Side-chain changes in a minibinder against a MaoC family dehydratase

The binder covers an exposed strand edge, a largely nonpolar helical patch and the neighboring loops of a MaoC family dehydratase from Sphingomonadales. All structures and outcomes here are computational predictions, not measurements, so experiments might show different effects on binding.

Target sequence: MTEPAAPQPAPEPAAAPEPAEALALFETLPVLGKGPYWQDLAPGLVGRTLRRTITEADLVGFIGVTGMTEAIFIDAAYPGAAIPGRLVPAALTQCLIEGMLFQTLIQGVGLALLEIHTRAHAPVRVGDSIWATVAIADIRPTSKLNRAIVTQEVTVFNQEGTRVLSYTVKRLAAGRP

Starting binder, 73 residues: GEVSFSIKILDYDELVFNDPSFGFSSFLGAKVRVTFKDDDGDGSEEMILPKNDPYAFLRILALLSSFSFFFRR

A model of the two together, with the target as the first chain:
Amino acid sequence: MTEPAAPQPAPEPAAAPEPAEALALFETLPVLGKGPYWQDLAPGLVGRTLRRTITEADLVGFIGVTGMTEAIFIDAAYPGAAIPGRLVPAALTQCLIEGMLFQTLIQGVGLALLEIHTRAHAPVRVGDSIWATVAIADIRPTSKLNRAIVTQEVTVFNQEGTRVLSYTVKRLAAGRP
Amino acid sequence: GEVSFSIKILDYDELVFNDPSFGFSSFLGAKVRVTFKDDDGDGSEEMILPKNDPYAFLRILALLSSFSFFFRR
């Protein structure tokens, strides 16, 4: 009836920081992926985004947020469609590229979106993988508050290297403190 | 053919950029110019974005993009 000596309990996990200690880390640690200040930009190509696949979930989420419940977007067998497949609106393509830029080039330095001019060049479908190049076209410092209007040229390609979208965007950008 | 479209916030100047509260929410209630061009012609309109719909800018952008030649017959 005697049990064997109880197994030694597993070591306790390292103590978690108290909430106040955690909040101090939040205030003191740098944000990963901080974008460049306008002083650190120069005209010309900056780089490219990662490539990502556009999924059915992306399209359905976009339809839900925007209310674009037209038959062509919600009925894959819709007979009025000009070309087959689950077509992706240019605005969704643009939003996905912008999302990748928000985590890099724009992170912590993008203050406002001022202007977008977009051209749609070729169709995009669910299952396509998109990526973009970004070039700085202009940097115009403001007179106060250490800001600039930055004009960016974004060119979007699919997995075949086909240009599908291009856009010019003007943003108010932060300066180095 | 190709489709192009734009949205531009109007009625801002250096005084707006000198306001530290100017930022992401500044488009709510803003006057904008929207343009659209396709093979059939072009158009431009000015409008005031609703103050009570934070997705208004995105909805307009989505609507403009839905008129690409690949969606119509």

The binder's first strand pairs with target residues L114 to A120. Its first helix lies by the target's T142 to R147 loop, and its second helix covers the target's F62, T66 and A91. Each variant is compared with the parent sequence, the best design up to that point.

The first variant is K8R+I9F+F22N+R59Q. In the parent sequence, K8 lies against target E115, I9 pairs with the target's L114 backbone, F22 touches target A112, L114 and L172, and R59 hydrogen-bonds to the backbone of target V65 and T66. The calculation strongly disfavors the set. No reliable bound structure emerges; removing a ring from a nonpolar patch may contribute, but the changes cannot be separated.

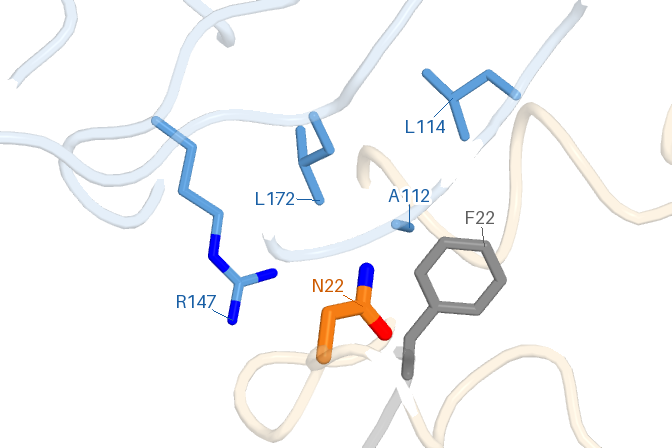
F22N near target A112, L114, R147 and L172, with the old side chain gray, the new one orange and target residues blue. Throughout, dashed lines are the polar contacts of just the one model drawn; some don't hold up in repeat predictions, and the text doesn't count them.

F5Y adds a hydroxyl to a strand residue that touches target A90 and T118. This change is favored by the calculation and enters the parent sequence. Y5 keeps the backbone pairing and side-chain contact with T118 but leaves A90, while binder F71 reaches target V88. A small adjustment in fit may be responsible, since no new hydrogen bond appears.

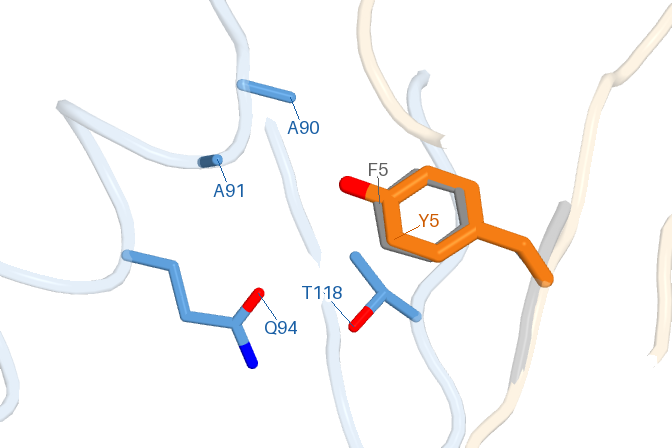
F5Y with target A90, A91, Q94 and T118.

F17E replaces a first-helix ring that now touches only target T142. The calculation strongly favors it, and it is carried forward. E17 still meets T142 and adds hydrogen bonds to target S143 and to the backbone of S143 and K144. A carboxylate probably suits this loop because it can accept bonds from hydroxyl and amide groups, which phenylalanine cannot.

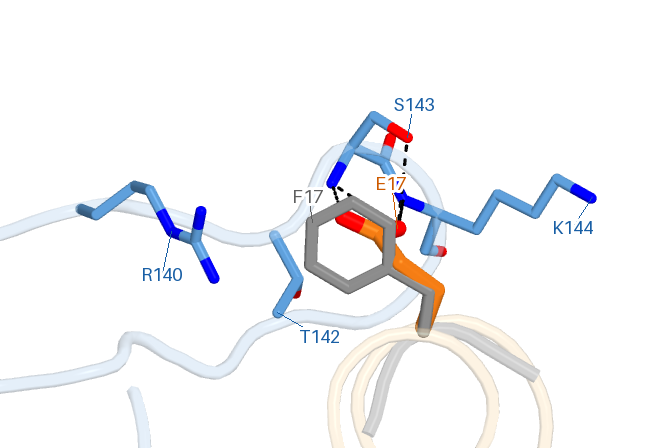
F17E with target R140, T142, S143 and K144.

R72Y alters a residue near the binder's C-terminus that only grazes target E70, I72, G80 and A82. The calculation shows no clear preference, so R72 stays. The tyrosine finds target I83 while binder V16 loses target T142, and the effects may cancel.

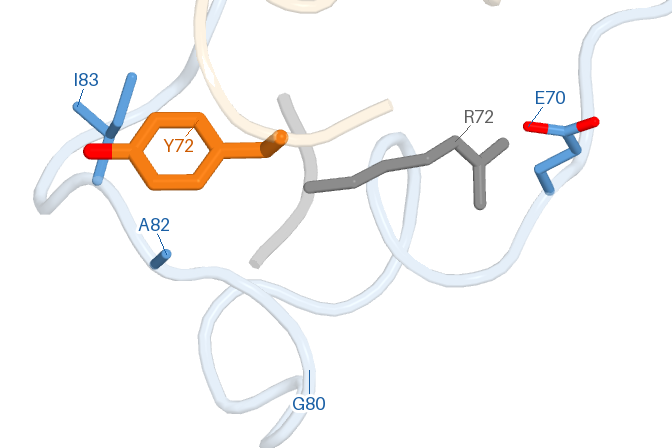
R72Y with target E70, G80, A82 and I83.

The next variant is Y5Q+V16Q+N18W+A62S. Y5 sits on target T118, V16 against target L114, T142, I149 and L172, and A62 against target F62, T66 and M68; N18 hydrogen-bonds to target K144. This combination is heavily disfavored. The model cannot place the binder with confidence, perhaps because several nonpolar contact residues turn polar at once.

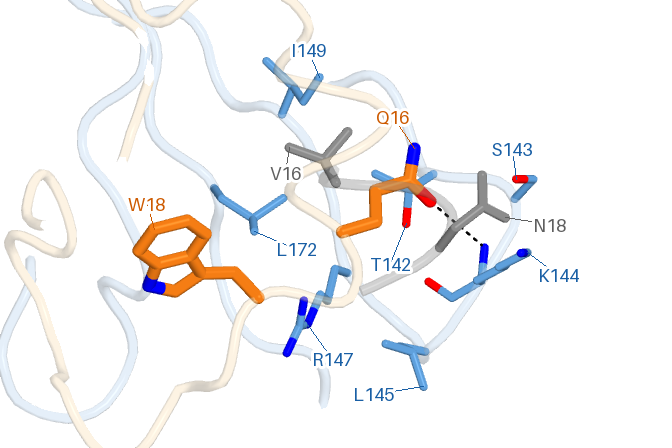
V16Q+N18W with target T142 to L145, R147, I149 and L172.

In V3I+G41E+F69S+F71Y, V3 pairs with the target's A120 backbone, F71 touches target F73, L87, V88 and P89, and G41 and F69 have no lasting target contact. The calculation favors the variant, which becomes the parent sequence. I3 adds side-chain contact with A120. Y71 reaches target I83 and P123 and hydrogen-bonds to the backbone of target A82, V88 and V124, while E41 and S69 remain unengaged. Tyrosine plausibly suits a nonpolar site lined with backbone groups, although its share of the gain is not isolated.

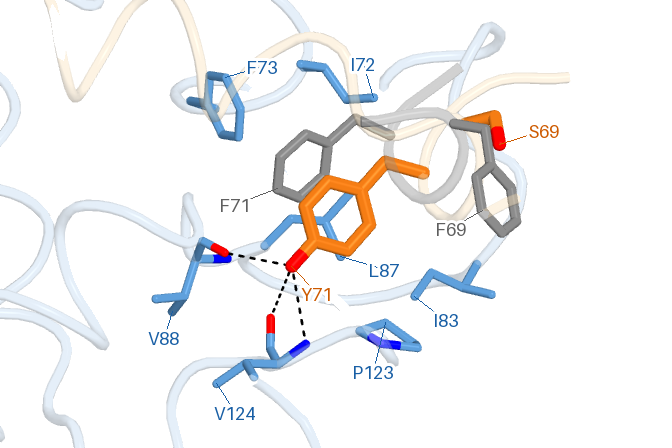
F71Y+F69S with target I72, F73, I83, L87, V88, P123 and V124.

F24W enlarges a loop residue that touches target G110 and pairs with the target's L111 backbone. The result is essentially unchanged, and F24 remains. W24 extends to target F102 and L113 and bonds to the G110 backbone, but binder P20 loses its hydrogen bond to target R147. The wider contact brings no net benefit.

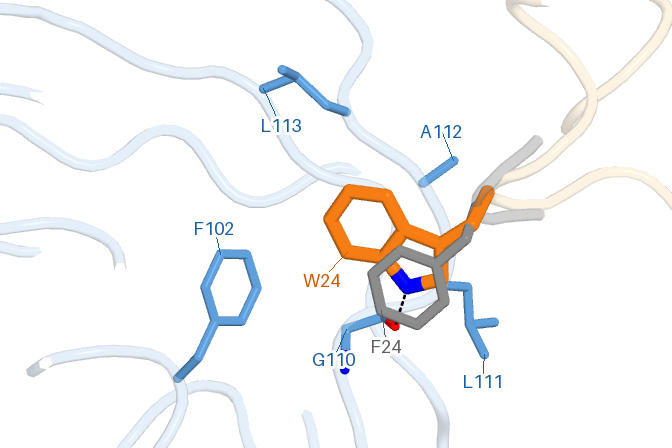
F24W with target F102 and G110 to L113.

D11G removes a side chain with no steady target contact, just before the first helix. It is strongly disfavored by the calculation. G11 makes no contact either, but neighboring binder Y12 loses its contacts with target L114 and I149 and its hydrogen bond to target E115. Aspartate often caps a helix start, so flexible glycine may loosen the structure that positions Y12.

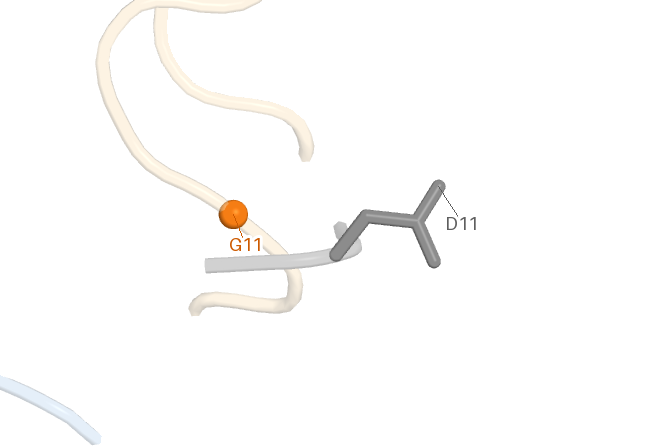
D11G, with the old binder laid onto the new pose and no target residue close enough to draw.

R59N shortens a second-helix residue that rests against target T66. The calculation is indifferent, and the parent sequence is kept. N59 only brushes target V65 and T66, suggesting that the long arginine contributes little here.

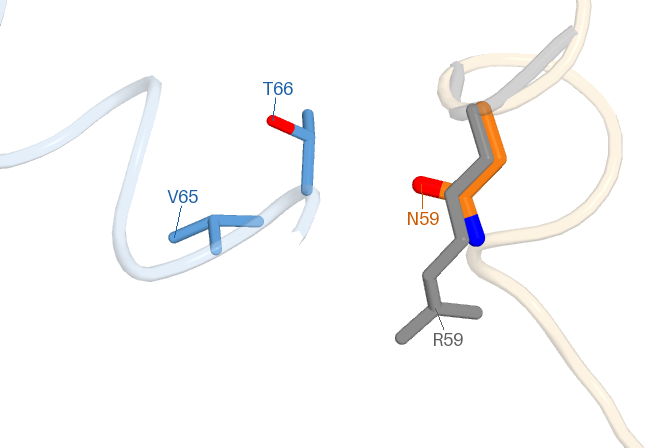
R59N with target V65 and T66.

S6F puts a ring on the paired strand, where serine touches target H117. The calculation disfavors this change. F6 contacts both H117 and target E115, while binder P20 loses its bond to target R147. A bulky nonpolar group may suit these polar neighbors poorly, but the contacts do not settle the cause.

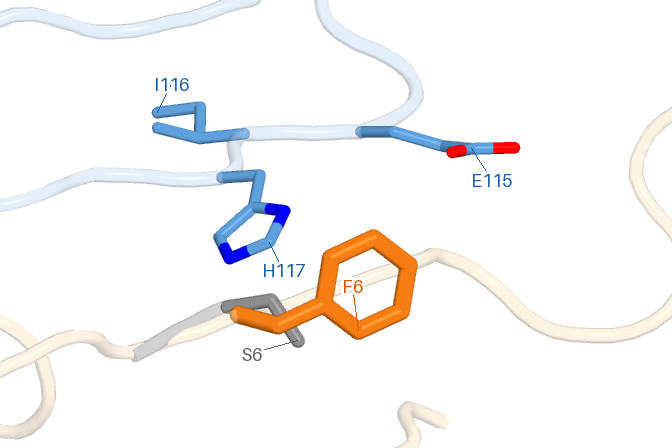
S6F with target E115, I116 and H117.

K8Y+P20Y+Y55D+F70Q spans the interface. K8 meets target E115, P20 target L145 and R147, Y55 target V65, and F70 the target stretch from A120 to P123. The variant is disfavored by a wide margin. Y8 retains E115, but Y20 and Q70 make only glancing contact and D55 disengages. The combined loss of nonpolar contact is a likely cause.

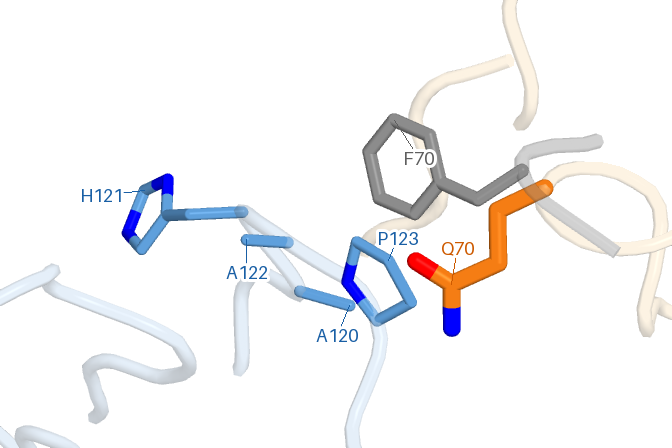
F70Q with target A120, H121, A122 and P123.

In F24Y+F57M+L61M+R72N, F24 adjoins target G110 and L111, F57 touches target L113, L61 skims target A91 and Q94, and R72 forms a salt bridge with target E70. The set is neither favored nor disfavored and is not retained. M57 keeps L113 and M61 engages Q94 and target I116, while Y24 and N72 largely withdraw. Gains may offset losses, and the salt bridge appears dispensable in this setting.

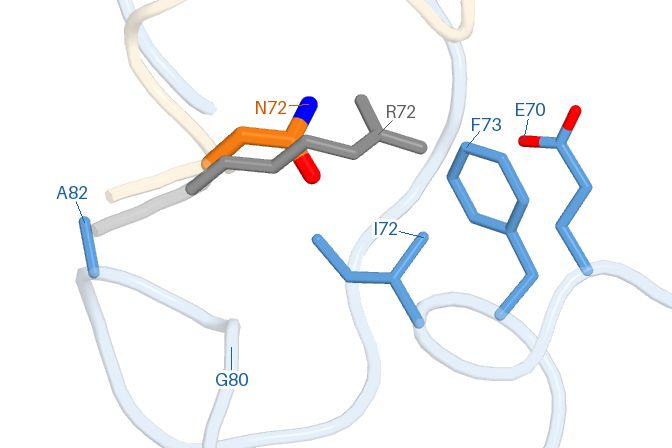
R72N with target E70, I72, F73, G80 and A82.

The variant S4N+Y12Q+L58N+Y71R alters S4 beside target R119, Y12 against target L114, E115 and I149, L58 against target F62 and T66, and Y71 among target F73, I83, L87, V88 and P123. The calculation weighs heavily against it. N4 and N58 scarcely reach the target, and Q12 loses I149. R71 abandons the tyrosine's site for target I72 and a salt bridge with target E70, which probably cannot replace so much buried surface.

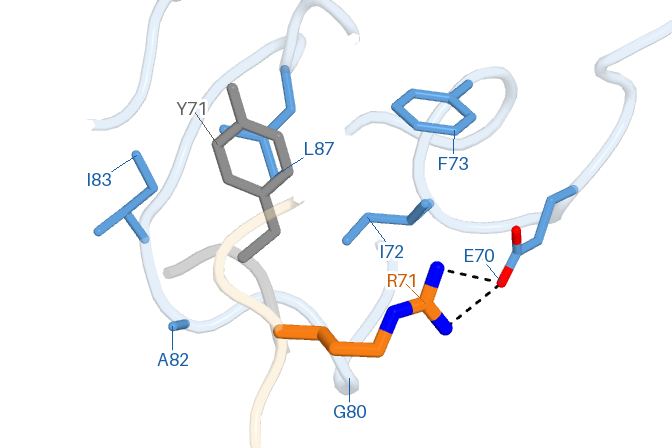
Y71R with target E70, I72, F73, G80, A82, I83 and L87.

E17I places a branched hydrocarbon where glutamate touches target T142 and hydrogen-bonds to target S143. This is disfavored by the calculation. I17 only grazes target L145, and binder V16 loses target L114, R147 and I149. Without a hydrogen-bond acceptor here, the first helix seems to sit less securely.

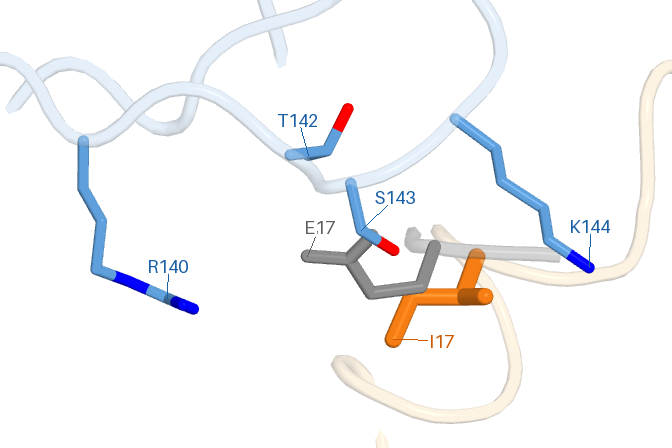
E17I with target R140, T142, S143 and K144.

E17W+F24Y+L58M+R72K changes the same partner of target S143, along with F24 beside target G110 and L111, L58 on target F62 and T66, and R72 paired with target E70. The calculation strongly disfavors the combination. M58 and K72 preserve their contacts, and Y24 loosens. W17 lies against target R140, T142 and I149 without bonding to S143, and binder N18 loses its bond to target K144. This fits the other results at position 17, though tryptophan is not tested alone.

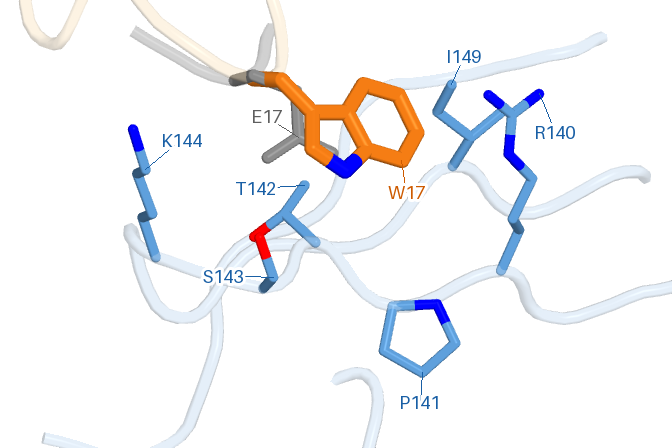
E17W with target R140 to K144 and I149.

S4E introduces a negative charge where serine touches target R119. The outcome is level with the parent sequence, which is retained. E4 forms a salt bridge with R119 and a hydrogen bond with target H117, while binder P20 loses its bond to target R147. Exposed charge pairs compete with water, which may limit their value.

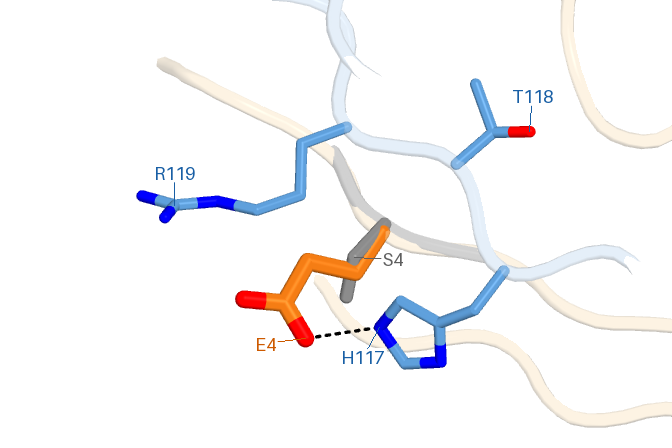
S4E with target H117, T118 and R119.

The best design carries V3I+F5Y+F17E+G41E+F69S+F71Y. It is strongly favored over the starting binder, and its interface is predicted with confidence.

Final sequence: GEISYSIKILDYDELVENDPSFGFSSFLGAKVRVTFKDDDEDGSEEMILPKNDPYAFLRILALLSSFSSFYRR

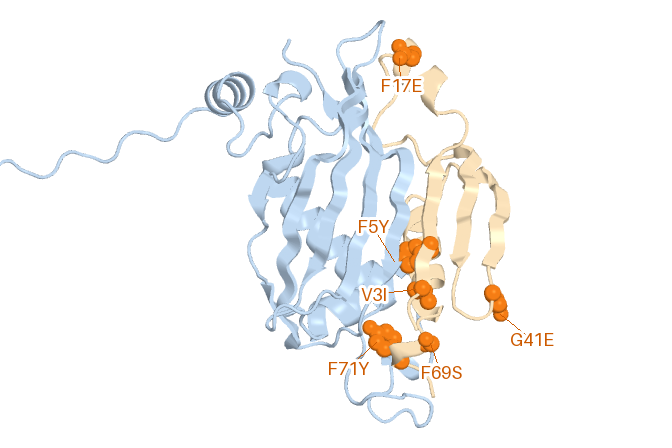
The final complex, with the target pale blue, the binder pale orange and side chains that differ from the start as orange spheres.

The predictions favor a binder that pairs with the target's L114 to A120 strand through positions 3, 5, 7 and 9, with tyrosine preferred to phenylalanine at 5 and serine to phenylalanine at 6. The clearest side-chain preference is for glutamate over nonpolar residues at binder position 17, facing the target's T142 to K144 loop. Binder D11 is also worth keeping, apparently to support Y12.

Elsewhere the favored designs cover nonpolar target surface: binder Y12, V16 and F22 gather around target L114, binder L58 and A62 cover target F62 and T66, and binder F70 and Y71 flank target P123, with Y71 also bonding to the backbone. Evidence for these positions comes from combined changes, but it argues against making several of them polar together. Binder positions 4, 24, 59 and 72 tolerate some substitution, and extra bulk or a new salt bridge alone does not ensure better predicted binding.